Engineer: The target is Armadillo repeat-containing protein 6-like, from Amniota: FTDDCSVLSEICATLARLSVRNEFCQEIMDLGGLNFIVALLADCIDHQELVKHVLSAIRAIAGNDDVKDAIVNAGGTDLIILAMSRHLGNPQVCEQSCAALCMLALRKPENCRVIMEGGGALAALQAMKTHPKEVAVQVMSLFPYWDHSSFHAF

The starting nanobody, numbered sequentially like the target, is: QVQLQESGGGLVQAGGSLRLSCAASGSTSGIILMGWYRQAPGKEREQVAGITRHGVTIYADSVKGRFTISRDNDTVYLQMNSLKPEDTAVYYCAALAYGWDGGGGRRDYWGQGTQVTVSS

Predicted structure:
Amino acid sequence: FTDDCSVLSEICATLARLSVRNEFCQEIMDLGGLNFIVALLADCIDHQELVKHVLSAIRAIAGNDDVKDAIVNAGGTDLIILAMSRHLGNPQVCEQSCAALCMLALRKPENCRVIMEGGGALAALQAMKTHPKEVAVQVMSLFPYWDHSSFHAF
Amino acid sequence: QVQLQESGGGLVQAGGSLRLSCAASGSTSGIILMGWYRQAPGKEREQVAGITRHGVTIYADSVKGRFTISRDNDTVYLQMNSLKPEDTAVYYCAALAYGWDGGGGRRDYWGQGTQVTVSS
């Protein structure tokens, strides 16, 4: 699996680098690349190392405000939350998952609502309880966008 | 609380088909994944298929191309084609949810299970 993981990781890194330029980001979207990265997350959901790379690519692509809604509409937020839940013992997966959720929510109140309704705040708080050093910055970055009542149960 | 009701199991000849259904009721808005697990005698429970609330599907390698999971609102279906004796197991509907129910956090819900038997 090492050879497959290495190739898929390089593909993810290439997509992330290309997404820095808006014109390439739109071209990736037009070619179905966002659906591909979301489908790859679903296919590799149990592979801790590959999941980290896919999450890192999603986080990078989500830096582009024009395409982040497409990631959410493809079901990406649900899969990020699932990845974090399945790999709660892995601090890097939790960190990358929270960072990806932060980028998807940033400047996008509608995406924040989808994340909250899908249990993203509760999943992030659980990850922070488990890995406070690795996750606290990302969770606190989400805090201004959360309904404050979500913290009363904590 | 979420309640899961399975139906559609039974006995079928090898090469045949069955369709399982699972209806979720109760506080279903927090469900992020519904799907099916199976447990054969003497074996560990394994995931068969799952579907997110946005329709993204997950399959075990052993059933890819033969099984199809689908969703209509809070009801999930598993179409099982080209069944093999190795598919014989108790099939459990499962749901993963996040909610504020009792203190918040992750909740796993399970159905009672339905027997699928594939004769050779």
């Amino acid at each position: 699996f090492t050879d497959d993981c290495s190739v898929l990781s390089e593909i993810c890194a290439t997509l992330a680098r290309l997404s820095v330029r808006n014109e390439f980001c739109q071209e990736i979207m037009d070619l179905g690349g966002l659906n591909f990265i979301v489908a790859l997350l679903a296919d590799c959901i149990d592979h801790q190392e590959l999941v980290k790379h896919v999450l890192s690519a999603i986080r990078a692509i989500a830096g582009n405000d024009d395409v982040k809604d497409a990631i959410v509409n493809a079901g990406g937020t649900d899969l990020i939350i699932l990845a974090m839940s399945r790999h709660l013992g892995n601090p890097q997966v939790c960190e990358q998952s929270c960072a990806a959720l932060c980028m998807l929510a940033l400047r996008k109140p509608e995406n924040c609502r989808v994340i909250m309704e899908g249990g993203g705040a509760l999943a992030a708080l659980q990850a922070m309880k488990t890995h406070p050093k690795e996750v606290a910055v990302q969770v606190m970055s989400l805090f201004p966008y959360w309904d404050h009542s979500s913290f009363h149960a904590f | 609380q979420v309640q899961l009701q399975e139906s559609g199991g039974g006995l079928v000849q090898a090469g045949g088909s069955l369709r399982l259904s699972c209806a979720a009721s109760g506080s279903t808005s927090g469900i992020i994944l519904m799907g099916w697990y199976r447990q054969a005698p003497g074996k560990e429970r394994e995931q068969v298929a799952g579907i997110t609330r946005h329709g993204v599907t997950i399959y075990a390698d052993s059933v890819k191309g033969r099984f199809t999971i689908s969703r209509d609102n809070d009801t999930v279906y598993l179409q099982m084609n080209s069944l093999k004796p190795e598919d014989t197991a108790v099939y459990y509907c499962a749901a993963l949810a996040y909610g504020w129910d009792g203190g918040g956090g992750r909740r796993d819900y399970w159905g009672q299970g339905t027997q699928v038997t594939v004769s050779s």

Analyst: All structures and binding outcomes here are computed, not measured.

Engineer: What does Leu33Met/Ile58Lys/Tyr98Phe do to the binder? Leu33 rests on target Leu82, and Ile58 grazes Ala42 and Leu82. Tyr98 hydrogen-bonds to target Ser85 and lies against Ile81, Gly119, Leu122 and Ala123.

Analyst: It is a large predicted loss, with no reliable binding arrangement. Removing a hydroxyl or placing charge near Leu82 could hurt, but the replacements cannot be separated.

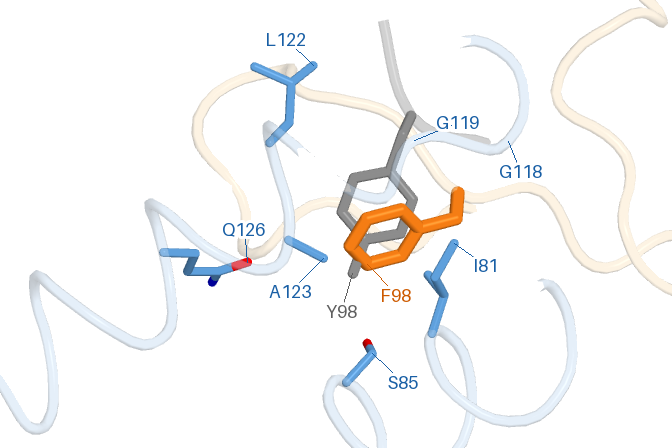
Tyr98Phe near target Ser85, Leu122 and Ala123, with the old side chain gray, the new one orange and target residues blue. These views use one predicted model apiece and draw its polar contacts as dashes; a bond that most other predictions lack is treated as absent in the text.

Engineer: And Arg53Tyr/His54Ile, in CDR2? Arg53 brushes target Asp78, Glu117 and Gly118, while His54 contacts Gly75 and hydrogen-bonds to Asp78.

Analyst: This candidate comes out far behind in the prediction, and its placement is uncertain. Losing a positive charge and a hydrogen-bond donor probably suits this acidic patch poorly.

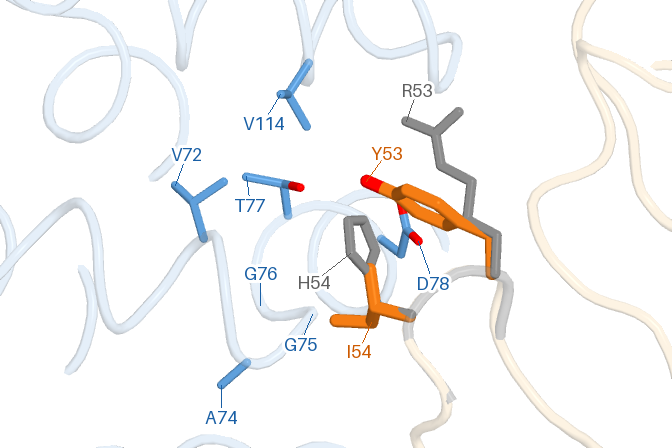
Arg53Tyr/His54Ile overlaid on the parent pose near target Gly75 and Asp78.

Engineer: What about Leu33Arg/Thr57Glu/Trp100Phe? Leu33 meets target Leu82, Thr57 skims Ala42, and Trp100 in CDR3 covers Leu122, Ser150 and Ala153.

Analyst: The calculation strongly disfavors it and finds no convincing complex. Arg33 might repel target Arg86, and the smaller ring at 100 might cover too little.

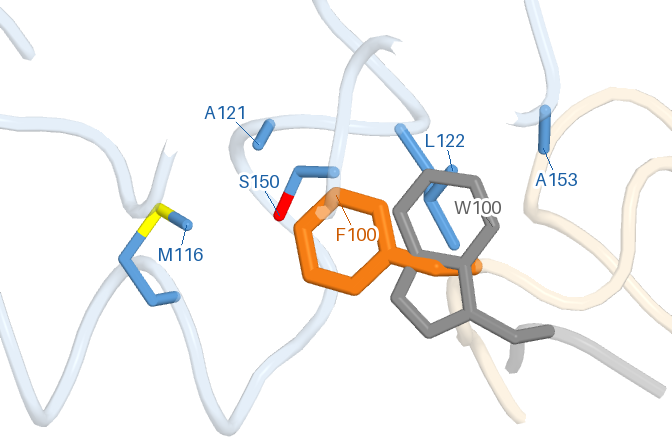
Trp100Phe overlaid on the parent pose near target Leu122, Ser150 and Ala153.

Engineer: How does Ser29Asn/Gly55Pro fare? Ser29 in CDR1 just reaches target Glu117, and Gly55 has no lasting contact.

Analyst: It is a predicted gain and becomes the parent sequence. Neither new residue steadily touches the target. Binder His54 gains contact with target Ala74 and a hydrogen bond to the Asn73 backbone, but loses its side-chain bond to Asp78. Binder Ile32 and Tyr98 loosen from target Gly118 and Gly119, respectively. Proline may stiffen CDR2, though the contacts do not clearly explain the gain.

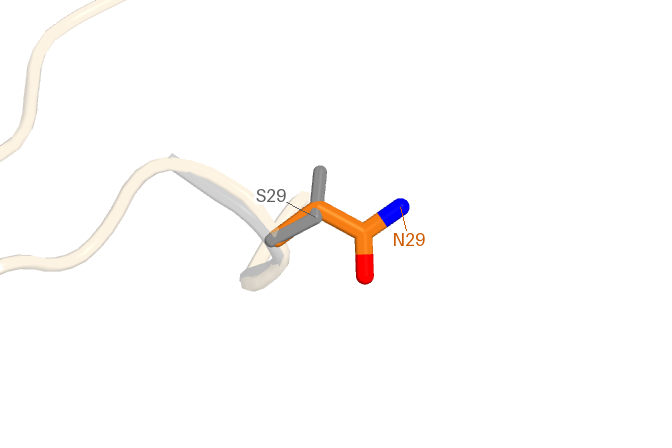
Ser29Asn with the earlier binder overlaid on the new pose and no target residue close enough to draw.

Engineer: What happens with Thr52Asn/Arg53Met/Trp100Asp? Thr52 hydrogen-bonds to target Asp78, and Arg53 to the Glu117 backbone. Trp100 lies over target Leu122, Leu125, Ser150 and Ala153.

Analyst: It is far inferior by the score, without a dependable pose. Aspartate is a poor chemical match for those leucines, but the CDR2 changes may also contribute.

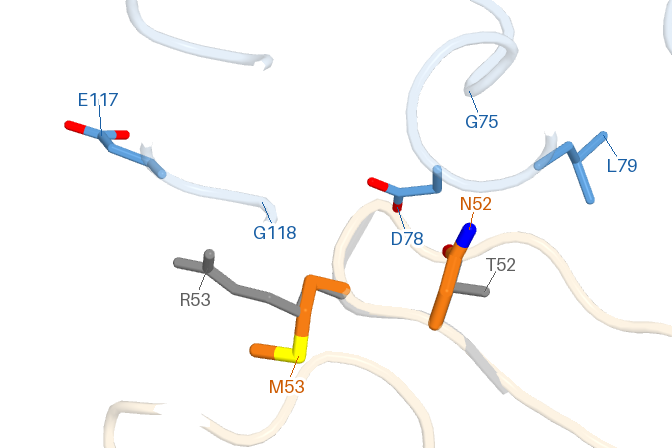
Thr52Asn/Arg53Met overlaid on the parent pose near target Asp78 and Glu117.

Engineer: And Thr52Ile/His54Asp? Thr52 bonds to target Asp78. His54 lies along Asn73, Ala74 and Gly75, bonding to the Asn73 backbone and, through its own backbone, to Asp78.

Analyst: The pair is computed to be very unfavorable, and the complex is unresolved. Isoleucine lacks threonine's hydroxyl, and the new aspartate may repel target Asp78.

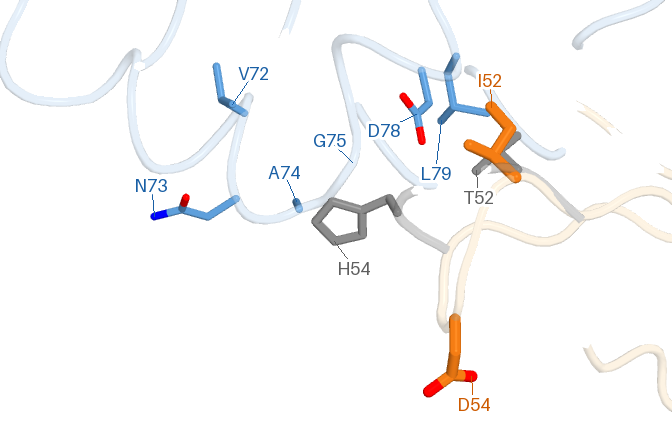
Thr52Ile/His54Asp overlaid on the parent pose near target Asn73 and Asp78.

Engineer: How about Val56Trp/Trp100Asp? Val56 sits against target Gly75 and Leu79, and Trp100 on the Leu122 and Leu125 patch.

Analyst: It falls far behind in the prediction, with no trustworthy placement. Tryptophan could crowd the valine's site, while aspartate again brings charge to a nonpolar surface.

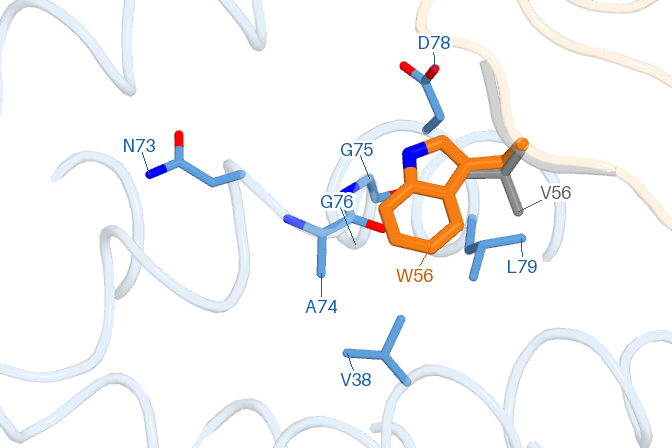
Val56Trp overlaid on the parent pose near target Gly75 and Leu79.

Engineer: What does His54Pro do alone, where histidine follows target Asn73 to Gly75 and its backbone bonds to Asp78?

Analyst: It brings a large predicted loss and no settled pose. Proline has neither the imidazole ring nor a backbone NH to donate, and it restricts the loop's shape. Any of these could matter.

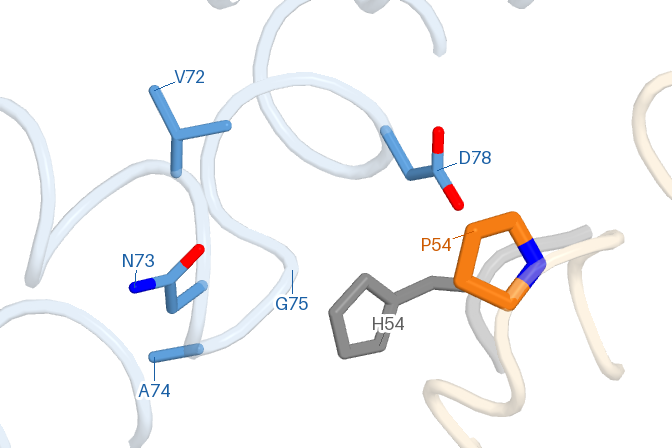
His54Pro overlaid on the parent pose near target Asn73, Gly75 and Asp78.

Engineer: And Ile32Phe/Leu33Glu/Arg106Tyr? Ile32 grazes target Ile81, Gly118 and Gly119, Leu33 touches Leu82, and Arg106 in CDR3 hydrogen-bonds to the Ser85 side chain and backbone.

Analyst: It is about level by the score, so the parent sequence stays. Phe32 contacts target Asp78, Ile81 and Leu82, and Glu33 forms a salt bridge with Arg86. Tyr106 lies on target Leu122 and Ala123 and bonds to Gly119 and Gln126, while binder Gly103 bonds to target Lys129. However, binder Tyr98 loses its Ser85 bond and Ala123 contact, so gains and losses may cancel.

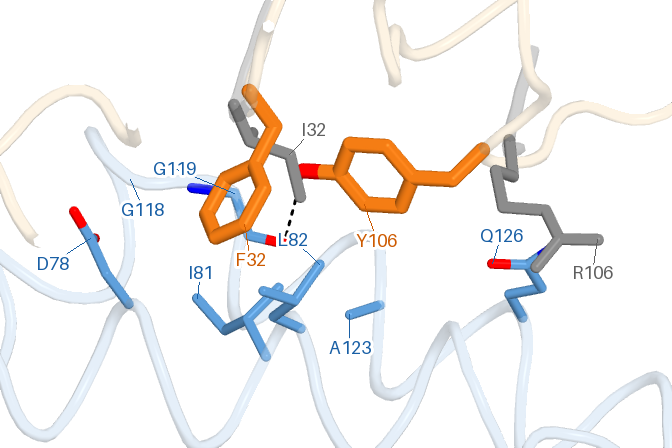
Ile32Phe/Arg106Tyr near target Ile81, Leu82, Gly119 and Gln126.

Engineer: What of Arg53Ala/Val56Asn/Trp100Arg? The old residues meet the target's Glu117 backbone, Gly75 and Leu79, and the Leu122 patch, respectively.

Analyst: The calculation heavily disfavors it and cannot place it reliably. Alanine gives up side-chain hydrogen bonding, and polar groups replace nonpolar ones beside target leucines, all plausible costs.

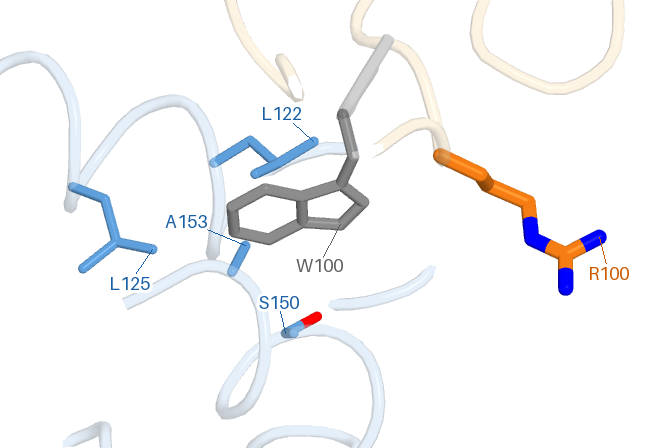
Trp100Arg overlaid on the parent pose near target Leu122 and Leu125.

Engineer: And Val56Leu/Trp100Phe, where valine touches target Gly75 and Leu79, and tryptophan spans Leu122, Leu125, Ser150 and Ala153?

Analyst: This is another large predicted loss without a credible complex. Both positions stay hydrophobic, so shape or size probably matters at one or both.

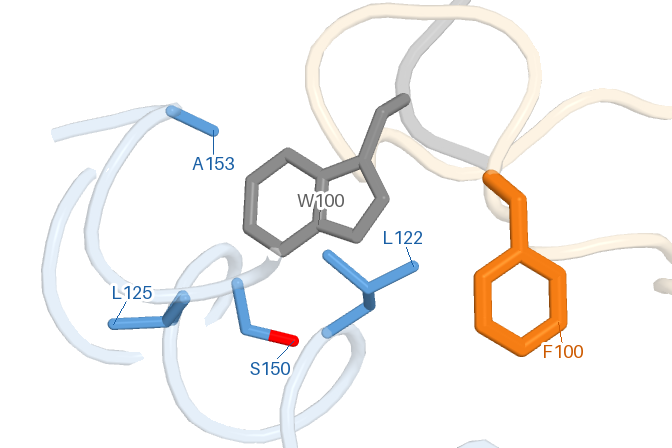
Trp100Phe overlaid on the parent pose near target Leu122, Leu125 and Ala153.

Engineer: How does Val56Thr do against that same target Gly75 and Leu79 surface?

Analyst: It is far inferior by the score, and its pose is uncertain. Threonine has nearly valine's shape but trades a methyl for a hydroxyl. Together with the other variants, this suggests the site prefers a compact, nonpolar side chain.

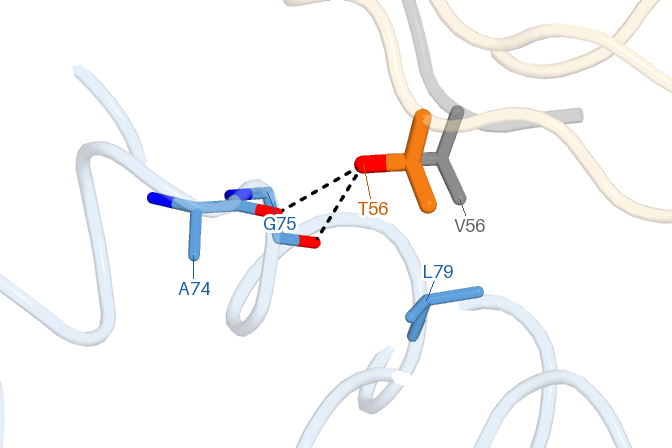
Val56Thr near target Ala74, Gly75 and Leu79.

Engineer: What about Thr52His/His54Gln? Both old residues bond to target Asp78, and His54 also to the Asn73 backbone.

Analyst: They are computed to be strongly unfavorable, leaving no clear arrangement. Both newcomers can hydrogen-bond, so polarity alone seems insufficient without the appropriate geometry.

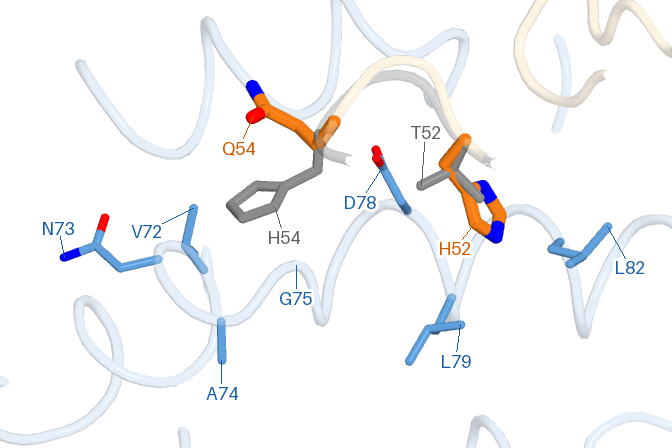
Thr52His/His54Gln overlaid on the parent pose near target Asn73 and Asp78.

Engineer: And Arg106Lys, at the arginine that hydrogen-bonds to target Ser85?

Analyst: The prediction is essentially unchanged, and the parent sequence keeps arginine. Lysine only brushes target Ser85 and Gln126. As with the tyrosine candidate, those arginine bonds appear dispensable.

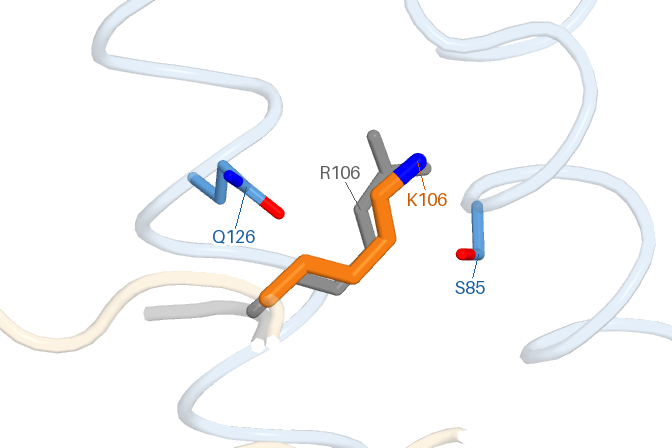
Arg106Lys near target Ser85 and Gln126.

Engineer: What does Leu33Phe do, where leucine rests on target Leu82?

Analyst: It is favored by the calculation and joins the parent sequence. Phe33 keeps the Leu82 contact and also reaches target Arg86, which gains a hydrogen bond from binder framework Tyr37. The broader ring probably covers this stretch of helix better, and aromatic rings pair well with arginine.

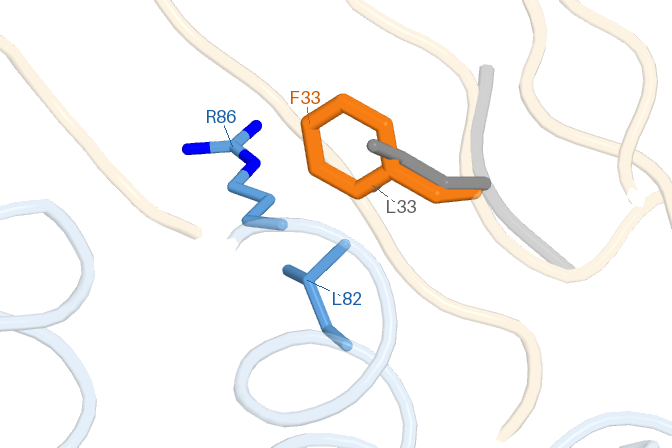
Leu33Phe near target Leu82 and Arg86.

Engineer: And Tyr98Phe alone? Tyr98 now hydrogen-bonds to target Ser85 and lies against Ser85, Leu122 and Ala123.

Analyst: It comes out behind in the prediction. The ring retains target Leu122 and Ala123 but loses Ser85, suggesting the hydroxyl is useful in this setting.

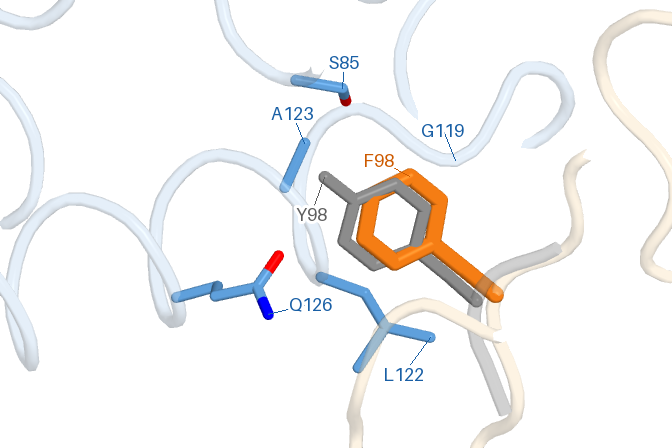
Tyr98Phe near target Ser85, Leu122 and Ala123.

Engineer: How about Pro55Gly/Leu96Glu/Tyr98Phe? Pro55 has no steady contact, Leu96 in CDR3 skims target Leu82 and Ser85, and Tyr98 bonds to Ser85 beside Leu122 and Ala123.

Analyst: It is far superior by the score and becomes the parent sequence. The pose shifts. Glu96 hydrogen-bonds to target Ser85 and forms a salt bridge with Arg86. Phe98 nestles among target Met84, Ser85, Leu88, Leu122, Ala123 and Gln126, while Gly55 grazes Asp78.

Binder Ile32 now meets target Ile81 and Leu82, and His54 regains its side-chain bond to Asp78. The binder-to-target bonds from Tyr37 to Arg86, the Arg53 backbone to Asp78, and His54 to Asn73 disappear. Glu96 may take over tyrosine's polar role, freeing the ring to settle differently, but no replacement can be credited alone.

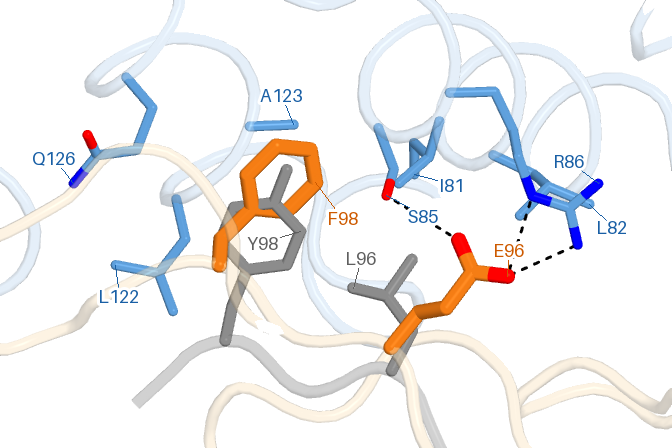
Leu96Glu/Tyr98Phe near target Ser85, Arg86, Leu122 and Gln126.

Engineer: Which design is best overall?

Analyst: That last candidate, which carries Ser29Asn/Leu33Phe/Leu96Glu/Tyr98Phe, with Gly55 restored. It has a confidently modelled interface and comes out far ahead of the start in the prediction: QVQLQESGGGLVQAGGSLRLSCAASGSTNGIIFMGWYRQAPGKEREQVAGITRHGVTIYADSVKGRFTISRDNDTVYLQMNSLKPEDTAVYYCAAEAFGWDGGGGRRDYWGQGTQVTVSS

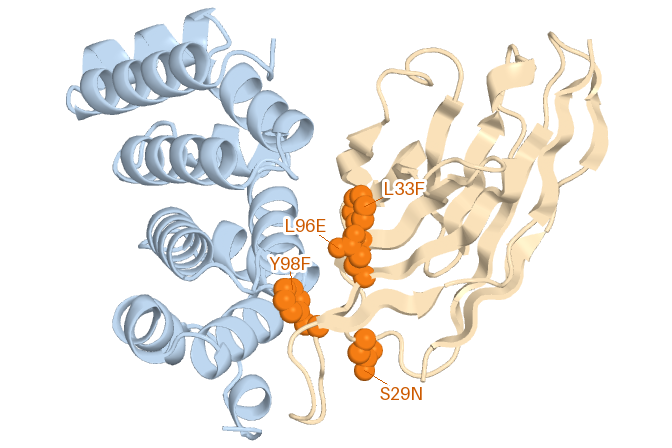
The whole final complex, with the target pale blue, the binder pale orange and side chains differing from the start as orange spheres.

Engineer: What does this target want from a binder?

Analyst: The predictions favor a closely fitted CDR2, with Thr52 and His54 hydrogen-bonding to target Asp78 and a compact, nonpolar Val56 against Gly75 and Leu79. Along the same target helix, they favor aromatic Phe33 on Leu82 and, as part of a combination, acidic Glu96 facing Ser85 and Arg86.

Near target Leu122, the favored design has aromatic rings at binder positions 98 and 100. Phenylalanine at 98 is favored only alongside Glu96 and Gly55; otherwise tyrosine is preferred. Binder position 106 is more tolerant.

The calculations argue against proline at binder position 54 and a hydroxyl at 56. Every candidate altering binder Thr52, Arg53 or Trp100 is also a large predicted loss, so keeping them is prudent, although none is tested alone.